Side-chain replacements in a minibinder against human mitochondrial peptide deformylase

The target is human mitochondrial peptide deformylase.

Target sequence: EGPALRRSYWRHLRRLVLGPPEPPFSHVCQVGDPVLRGVAAPVERAQLGGPELQRLTQRLVQVMRRRRCVGLSAPQLGVPRQVLALELPEALCRECPPRQRALRQMEPFPLRVFVNPSLRVLDSRLVTFPEGCESVAGFLACVPRFQAVQISGLDPNGEQVVWQASGWAARIIQHEMDHLQGCLFIDKMDSRTFTNVYWMKVND

Starting binder sequence: SIRRFFRQIRRRWRLTPEQRRRLDEVQRRLEEKAASDSPDGRRVRAEVAQYERFMFRYGFANANDVIDDLADVL

Predicted starting complex, target first:
């Protein structure tokens, strides 16, 4: 018996004492994780304005900003509840060239958090652009989305909130709403456009 | 580098002869400007790099839009 077996034994014991990390995670759950395929449950009325929801909301915003993504759902942090965070900072918007910004109808918007949201289609014309997802890291594909939607729900304090959005914001909203139904963009994509963004580097 | 990025573009789509001609010309002119240690050369390098980061984040819409966007850097 070598020293490696004794170190493995001590690592095993530490795991038994400390346990695995608990949601909400500080990382984004990856495709294959069952939490991404479940239907998220509503947040209970008693939790509105409470510390558990506040902690979840804070973690969503923290992770979204650290990953420099523009939307994140609670299931992506291992919490199967109906909570979304959405934000398109001007700095991220400016990374998009002006012509592409116009084509995608991309405008900055401040942080918005929705609890128990519902969606209504305002303009059913389909517009197709590439999308990615932190839960399908390193891949993009073209996805058709409705041109305009309304999202309604509660803020973390339980106050009613409504947002009518079009263009890129509408796309982000639909993407995040899908997560609450266990749907990923790969379910709706044009599969011929599915692309590993690093494919060129693999061949180097 | 501009050369590597343009190689990625060519591999992403099956370009028509016209699209290939346009992309080749845009690449030639951008590389010519980018070789300079002038303010214009530094601007071109920076803007092409920004466009590349955009493509990794948001993906390519279609070949013509990419060709037009890169031509506008000139």
């Amino acid at each position: 018996e070598g020293p490696a077996l004794r170190r493995s034994y001590w690592r095993h014991l530490r795991r038994l004492v400390l346990g695995p990390p608990e949601p909400p995670f500080s990382h984004v759950c990856q495709v294959g994780d069952p939490v991404l395929r479940g239907v998220a449950a509503p947040v209970e009325r008693a939790q509105l304005g409470g510390p558990e929801l506040q902690r979840l909301t804070q973690r969503l915003v923290q992770v979204m900003r650290r990953r420099r993504c523009v939307g994140l759902s609670a299931p992506q942090l291992g919490v199967p509840r109906q909570v979304l965070a959405l934000e398109l900072p001007e700095a991220l918007c400016r990374e998009c060239p002006p012509r592409q910004r116009a084509l995608r109808q991309m405008e900055p918007f401040p942080l918005r958090v929705f609890v128990n949201p519902s969606l209504r289609v305002l303009d059913s014309r389909l517009v197709t652009f590439p999308e990615g997802c932190e839960s399908v890291a390193g891949f993009l594909a073209c996805v058709p989305r409705f041109q305009a939607v309304q999202i309604s729900g509660l803020d973390p304090n339980g106050e009613q909130v409504v947002w009518q959005a079009s263009g890129w914001a509408a796309r982000i909203i639909q993407h995040e709403m899908d997560h609450l139904q266990g749907c990923l963009f790969i379910d709706k994509m044009d599969s011929r456009t599915f692309t590993n963004v690093y494919w060129m580097k693999v061949n180097d | 580098s501009i050369r590597r990025f343009f190689r990625q573009i060519r591999r992403r789509w099956r370009l028509t002869p016209e699209q290939r001609r346009r992309l080749d010309e845009v690449q030639r002119r951008l590389e010519e400007k980018a070789a300079s240690d002038s303010p214009d050369g530094r601007r071109v390098r920076a803007e092409v790099a920004q466009y590349e980061r955009f493509m990794f984040r948001y993906g390519f819409a279609n070949a013509n839009d990419v060709i037009d966007d890169l031509a506008d850097v000139l």

All structures and effects on binding described here are computed predictions, not laboratory measurements.

1. Replacing Q with M at binder position 8 makes the modelled interaction much stronger. The starting design has no reliable placement on the target, whereas M8, in the first helix, rests against target M200. Exchanging a polar amide for a flexible, nonpolar side chain plausibly gives this helix a hydrophobic anchor. The variant becomes the baseline.

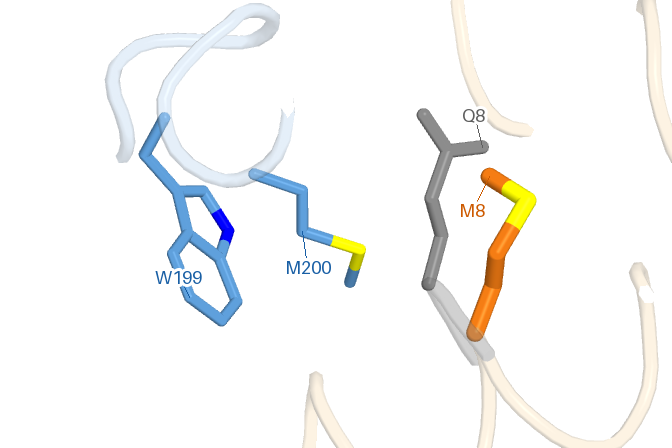
Q to M at position 8 near target W199 and M200, with the old side chain gray, the new one orange and target residues blue. Only one of the repeated predictions is pictured each time, with dashes for its possible hydrogen bonds; the text follows the consensus of the predictions, so the two can differ.

2. With Q to Y at position 50 and A to M at position 61, predicted affinity is far lower. In the baseline, Q50 hydrogen-bonds to the backbone of target R94 and lies against P97, while A61 grazes target T128, P130 and C142. The variant cannot be placed reliably and is dropped. Loss of the amide or added bulk at either site could be responsible.

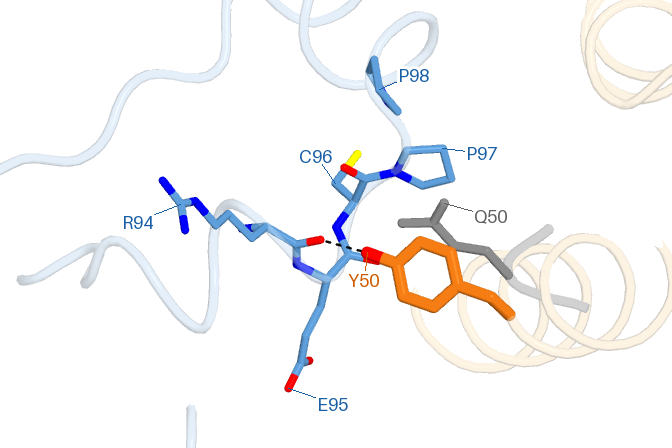
Q to Y at position 50, with target residues R94 to P98.

3. R to W at position 11 and R to S at position 12 together come out far behind in the prediction. Binder R11 had lain against target W199 and M200 and formed a salt bridge with D204, and binder R12 had hydrogen-bonded to target T195. Without them, no dependable complex emerges. The polar links may help hold the first helix in place, although their roles are not separated here. Both arginines stay.

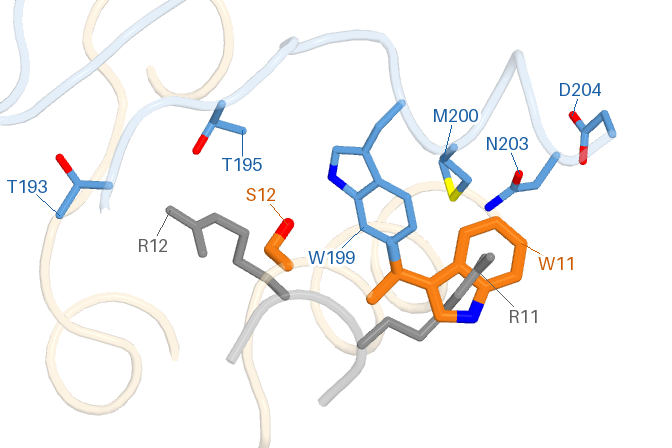
R to W at position 11 and R to S at position 12, with target T195, W199, M200 and D204.

4. F to Y at position 56, combined with Y to F at position 58, scores far below the baseline. Both original rings make only glancing contact. The new Y56 meets target V197 and K201, while F58 meets target M106 and hydrogen-bonds through its backbone to R104. Elsewhere, the salt bridge to target D204 passes from binder R11 to R4, and binder Q50 and F54 lose contact with target P97 and R104, respectively. This rearrangement may outweigh the local gains, and the pair is discarded.

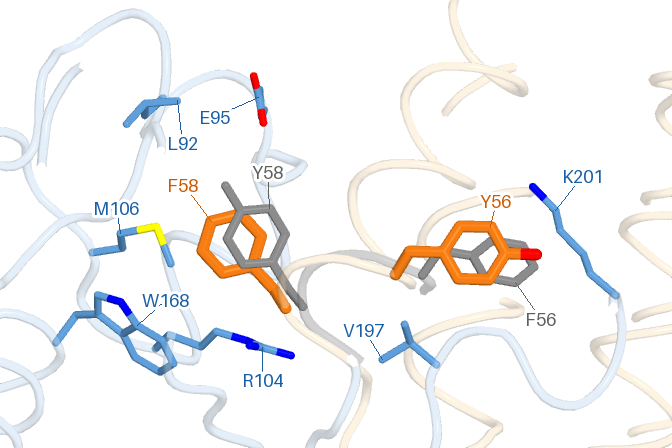
F to Y at position 56 and Y to F at position 58, with target R104, M106, V197 and K201.

5. After Q to F at position 50 and Y to W at position 51, the modelled interaction gets much weaker. Both new rings sit against target P97, and W51 also reaches Q100, but phenylalanine cannot reproduce the hydrogen bond from Q50 to the target backbone. Binder R11 also loses target M200 and D204. The added nonpolar surface apparently fails to make up for these losses, and the baseline stands.

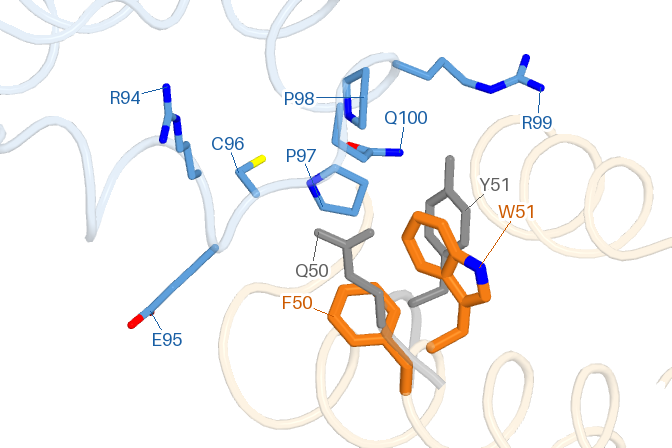
Q to F at position 50 and Y to W at position 51, with target R94, P97 and Q100.

6. R to T at position 12, made alone, gives far lower predicted affinity and is not kept. The arginine that hydrogen-bonded to target T195 is gone, and the binder has no well-defined position. This particular baseline may depend on that bond, or the beta-branched threonine may suit the helix poorly.

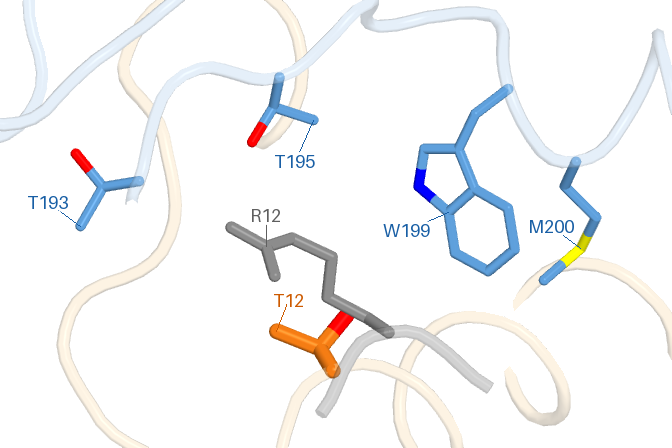
R to T at position 12, with target T193, T195, W199 and M200.

7. R to K at position 57, A to L at position 61 and D to T at position 69 jointly come out ahead in the prediction. K57 preserves the salt bridge to target E95 and the hydrogen bond to the backbone of target R68. The larger L61 settles against target T128, which alanine only brushed. T69 gives up a salt bridge with target R99, keeps a hydrogen bond to Q100 and gains contact with P97. Fuller nonpolar contact may explain the gain, though this trial cannot credit any single replacement. All three enter the baseline.

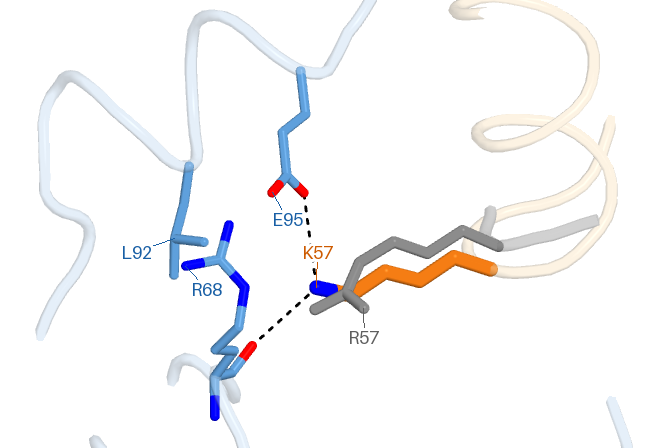
R to K at position 57, with target R68, L92 and E95.

8. K to R at position 57, a reversal, scores slightly below the baseline. The arginine hydrogen-bonds to the backbones of target R67 and R68 but lacks the salt bridge to E95, and binder R11 slips off target W199 and M200. Arginine did reach E95 in the earlier baseline, so the small advantage of lysine probably reflects fit rather than charge. K57 is retained.

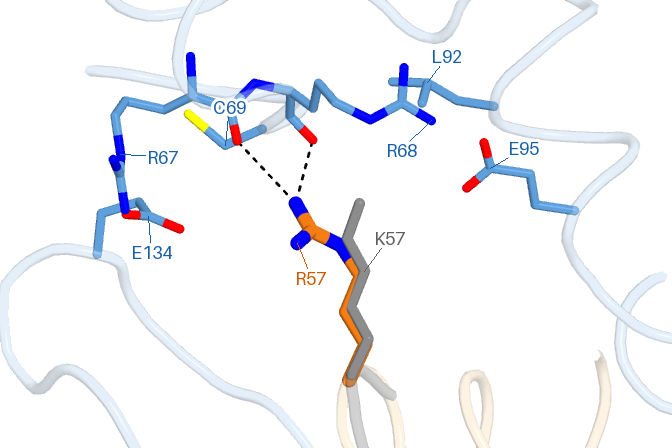
K to R at position 57, with target R67, R68 and E95.

9. With R to I at position 12 and F to Y at position 54, predicted affinity is probably lower. Position 12 trades its hydrogen bond to target T195 and contact with W199 for contact with M200. Y54 stays against target C96, P97 and Q100 and adds hydrogen bonds to Q100 and R104, but binder Y58 loses its bond to target E95. The new bonds may not repay these losses, and neither replacement is adopted.

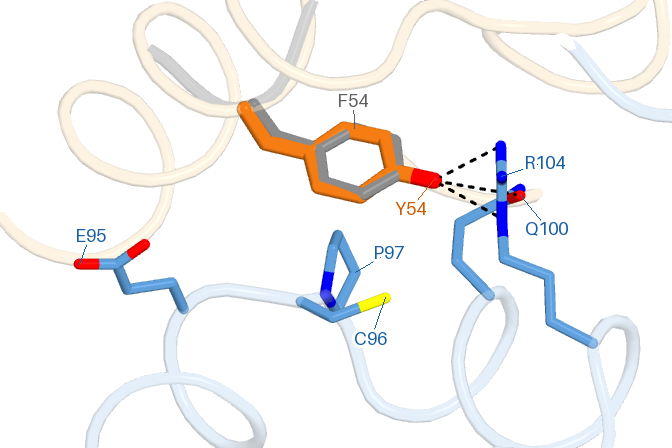
F to Y at position 54, with target C96, P97, Q100 and R104.

10. R to K at position 7 and D to W at position 68 leave the modelled interaction essentially unchanged. Neither residue at position 7 engages the target consistently, and W68 leans on target R99 as the aspartate did. The large ring seems to find nothing further to grip, so the baseline stays as it is.

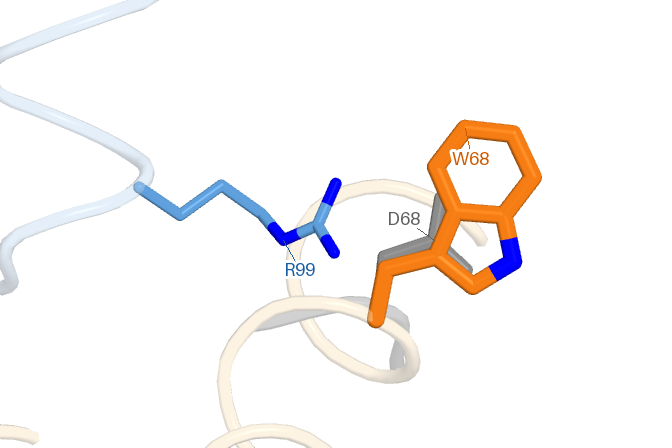
D to W at position 68, with target R99.

11. Y to I at position 58 comes out behind in the prediction. The tyrosine hydrogen-bonds to target E95 and sits against C96, whereas isoleucine only skims R104, P130 and L140. Binder F54 and F56 also lose contact with target R104 and V197, respectively. The shorter, branched side chain probably fills this site less well, and Y58 remains.

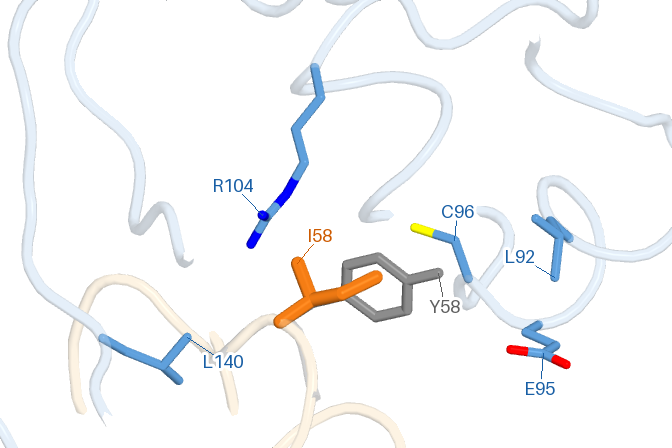
Y to I at position 58, with target E95, C96, R104 and L140.

12. With Y to S at position 51 and M to L at position 55, predicted affinity is higher. S51 largely relinquishes the tyrosine's contact with target P97, and L55, like the methionine, only brushes target L140. Nearby, binder Q50 regains target P97, and binder Y58 reaches target M106 while losing its hydrogen bond to E95. The direct contacts do not explain the gain, though less bulk might let the third helix seat better. Both replacements join the baseline.

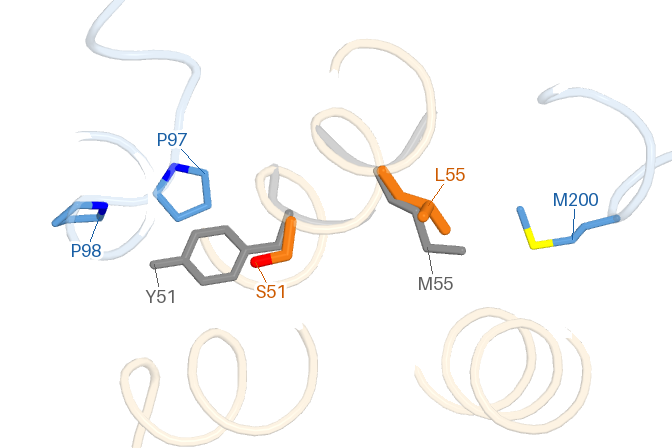
Y to S at position 51 and M to L at position 55, with target P97, P98 and M200.

13. R to N at position 12 scores about level with the baseline. Where arginine rests on target W199, asparagine hydrogen-bonds to it and touches M200. The exchange appears even, suggesting that this baseline needs no positive charge here. R12 is kept.

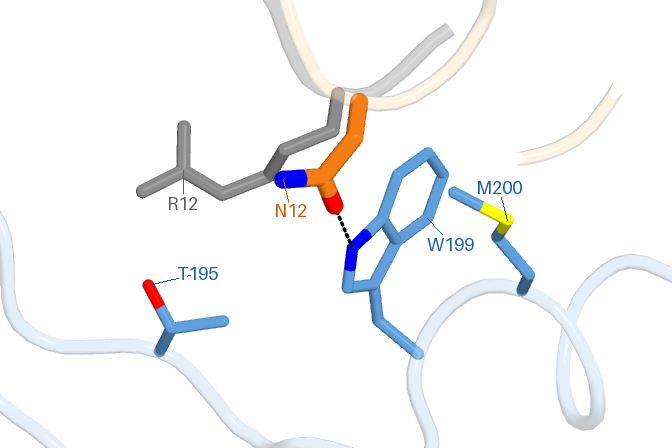
R to N at position 12, with target T195, W199 and M200.

14. R to P at position 12, F to R at position 54 and D to Y at position 68 make the modelled interaction far weaker. In the baseline, R12 contacts target W199, F54 contacts target C96, P97, Q100 and R104, and D68 contacts target R99. The variant yields no credible arrangement and is set aside. Proline may disrupt the first helix, and R54 would put a positive charge beside target R104, but neither cause is isolated.

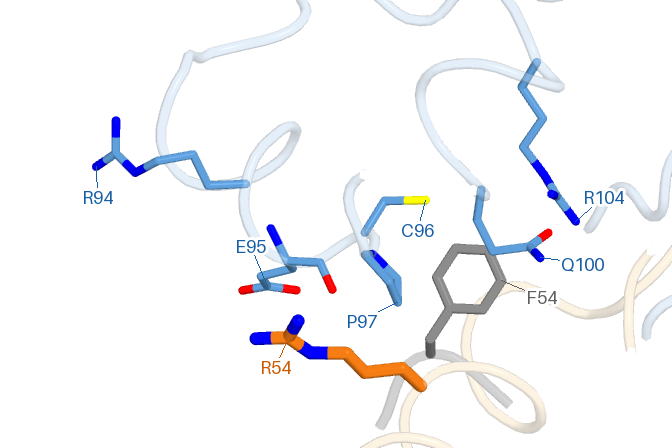
F to R at position 54, with target C96, P97, Q100 and R104.

The best design overall comes from trial 12. It carries M8, S51, L55, K57, L61 and T69, has a confidently modelled interface and comes out far ahead of the start in the prediction.

Final binder sequence: SIRRFFRMIRRRWRLTPEQRRRLDEVQRRLEEKAASDSPDGRRVRAEVAQSERFLFKYGFLNANDVIDTLADVL

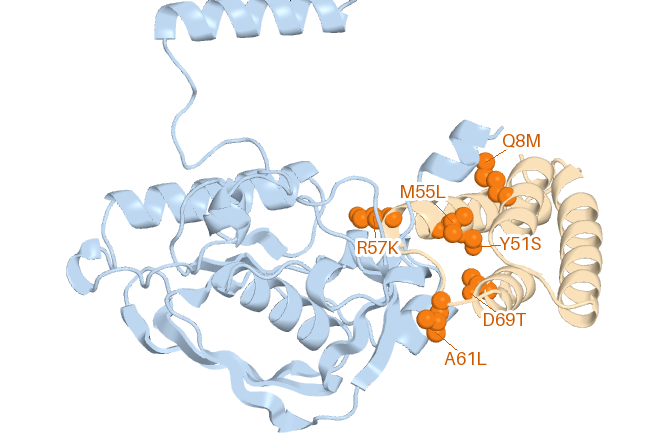
The whole final complex, with the target pale blue, the binder pale orange and side chains that differ from the start as orange spheres.

The predictions favor a binder that engages both the target's W199 and M200 patch and its surface from R94 to R104. At the first site, they favor methionine at binder position 8, the clearest single gain, with arginine at 11 reaching target D204. Binder position 12 accepts arginine or, in the final design, asparagine.

At the second site, the favored binder has an amide at 50 to bond with the target backbone, aromatic rings at 54 and 58, and lysine, narrowly over arginine, at 57 opposite target E95. Binder F56 adds nonpolar contact with target V197. Binder D65 and D72 pair with target R104 and R99, although neither was varied. Serine at 51 with leucine at 55, and leucine at 61 with threonine at 69, are supported only in combination.

The predictions disfavor isoleucine at 58 and, in the baseline where it was tried, threonine at 12. Aromatic residues at 50, tryptophan at 11, serine or proline at 12, arginine at 54 and exchanged rings at 56 and 58 also warrant caution, though each was tested only as part of a multiple replacement.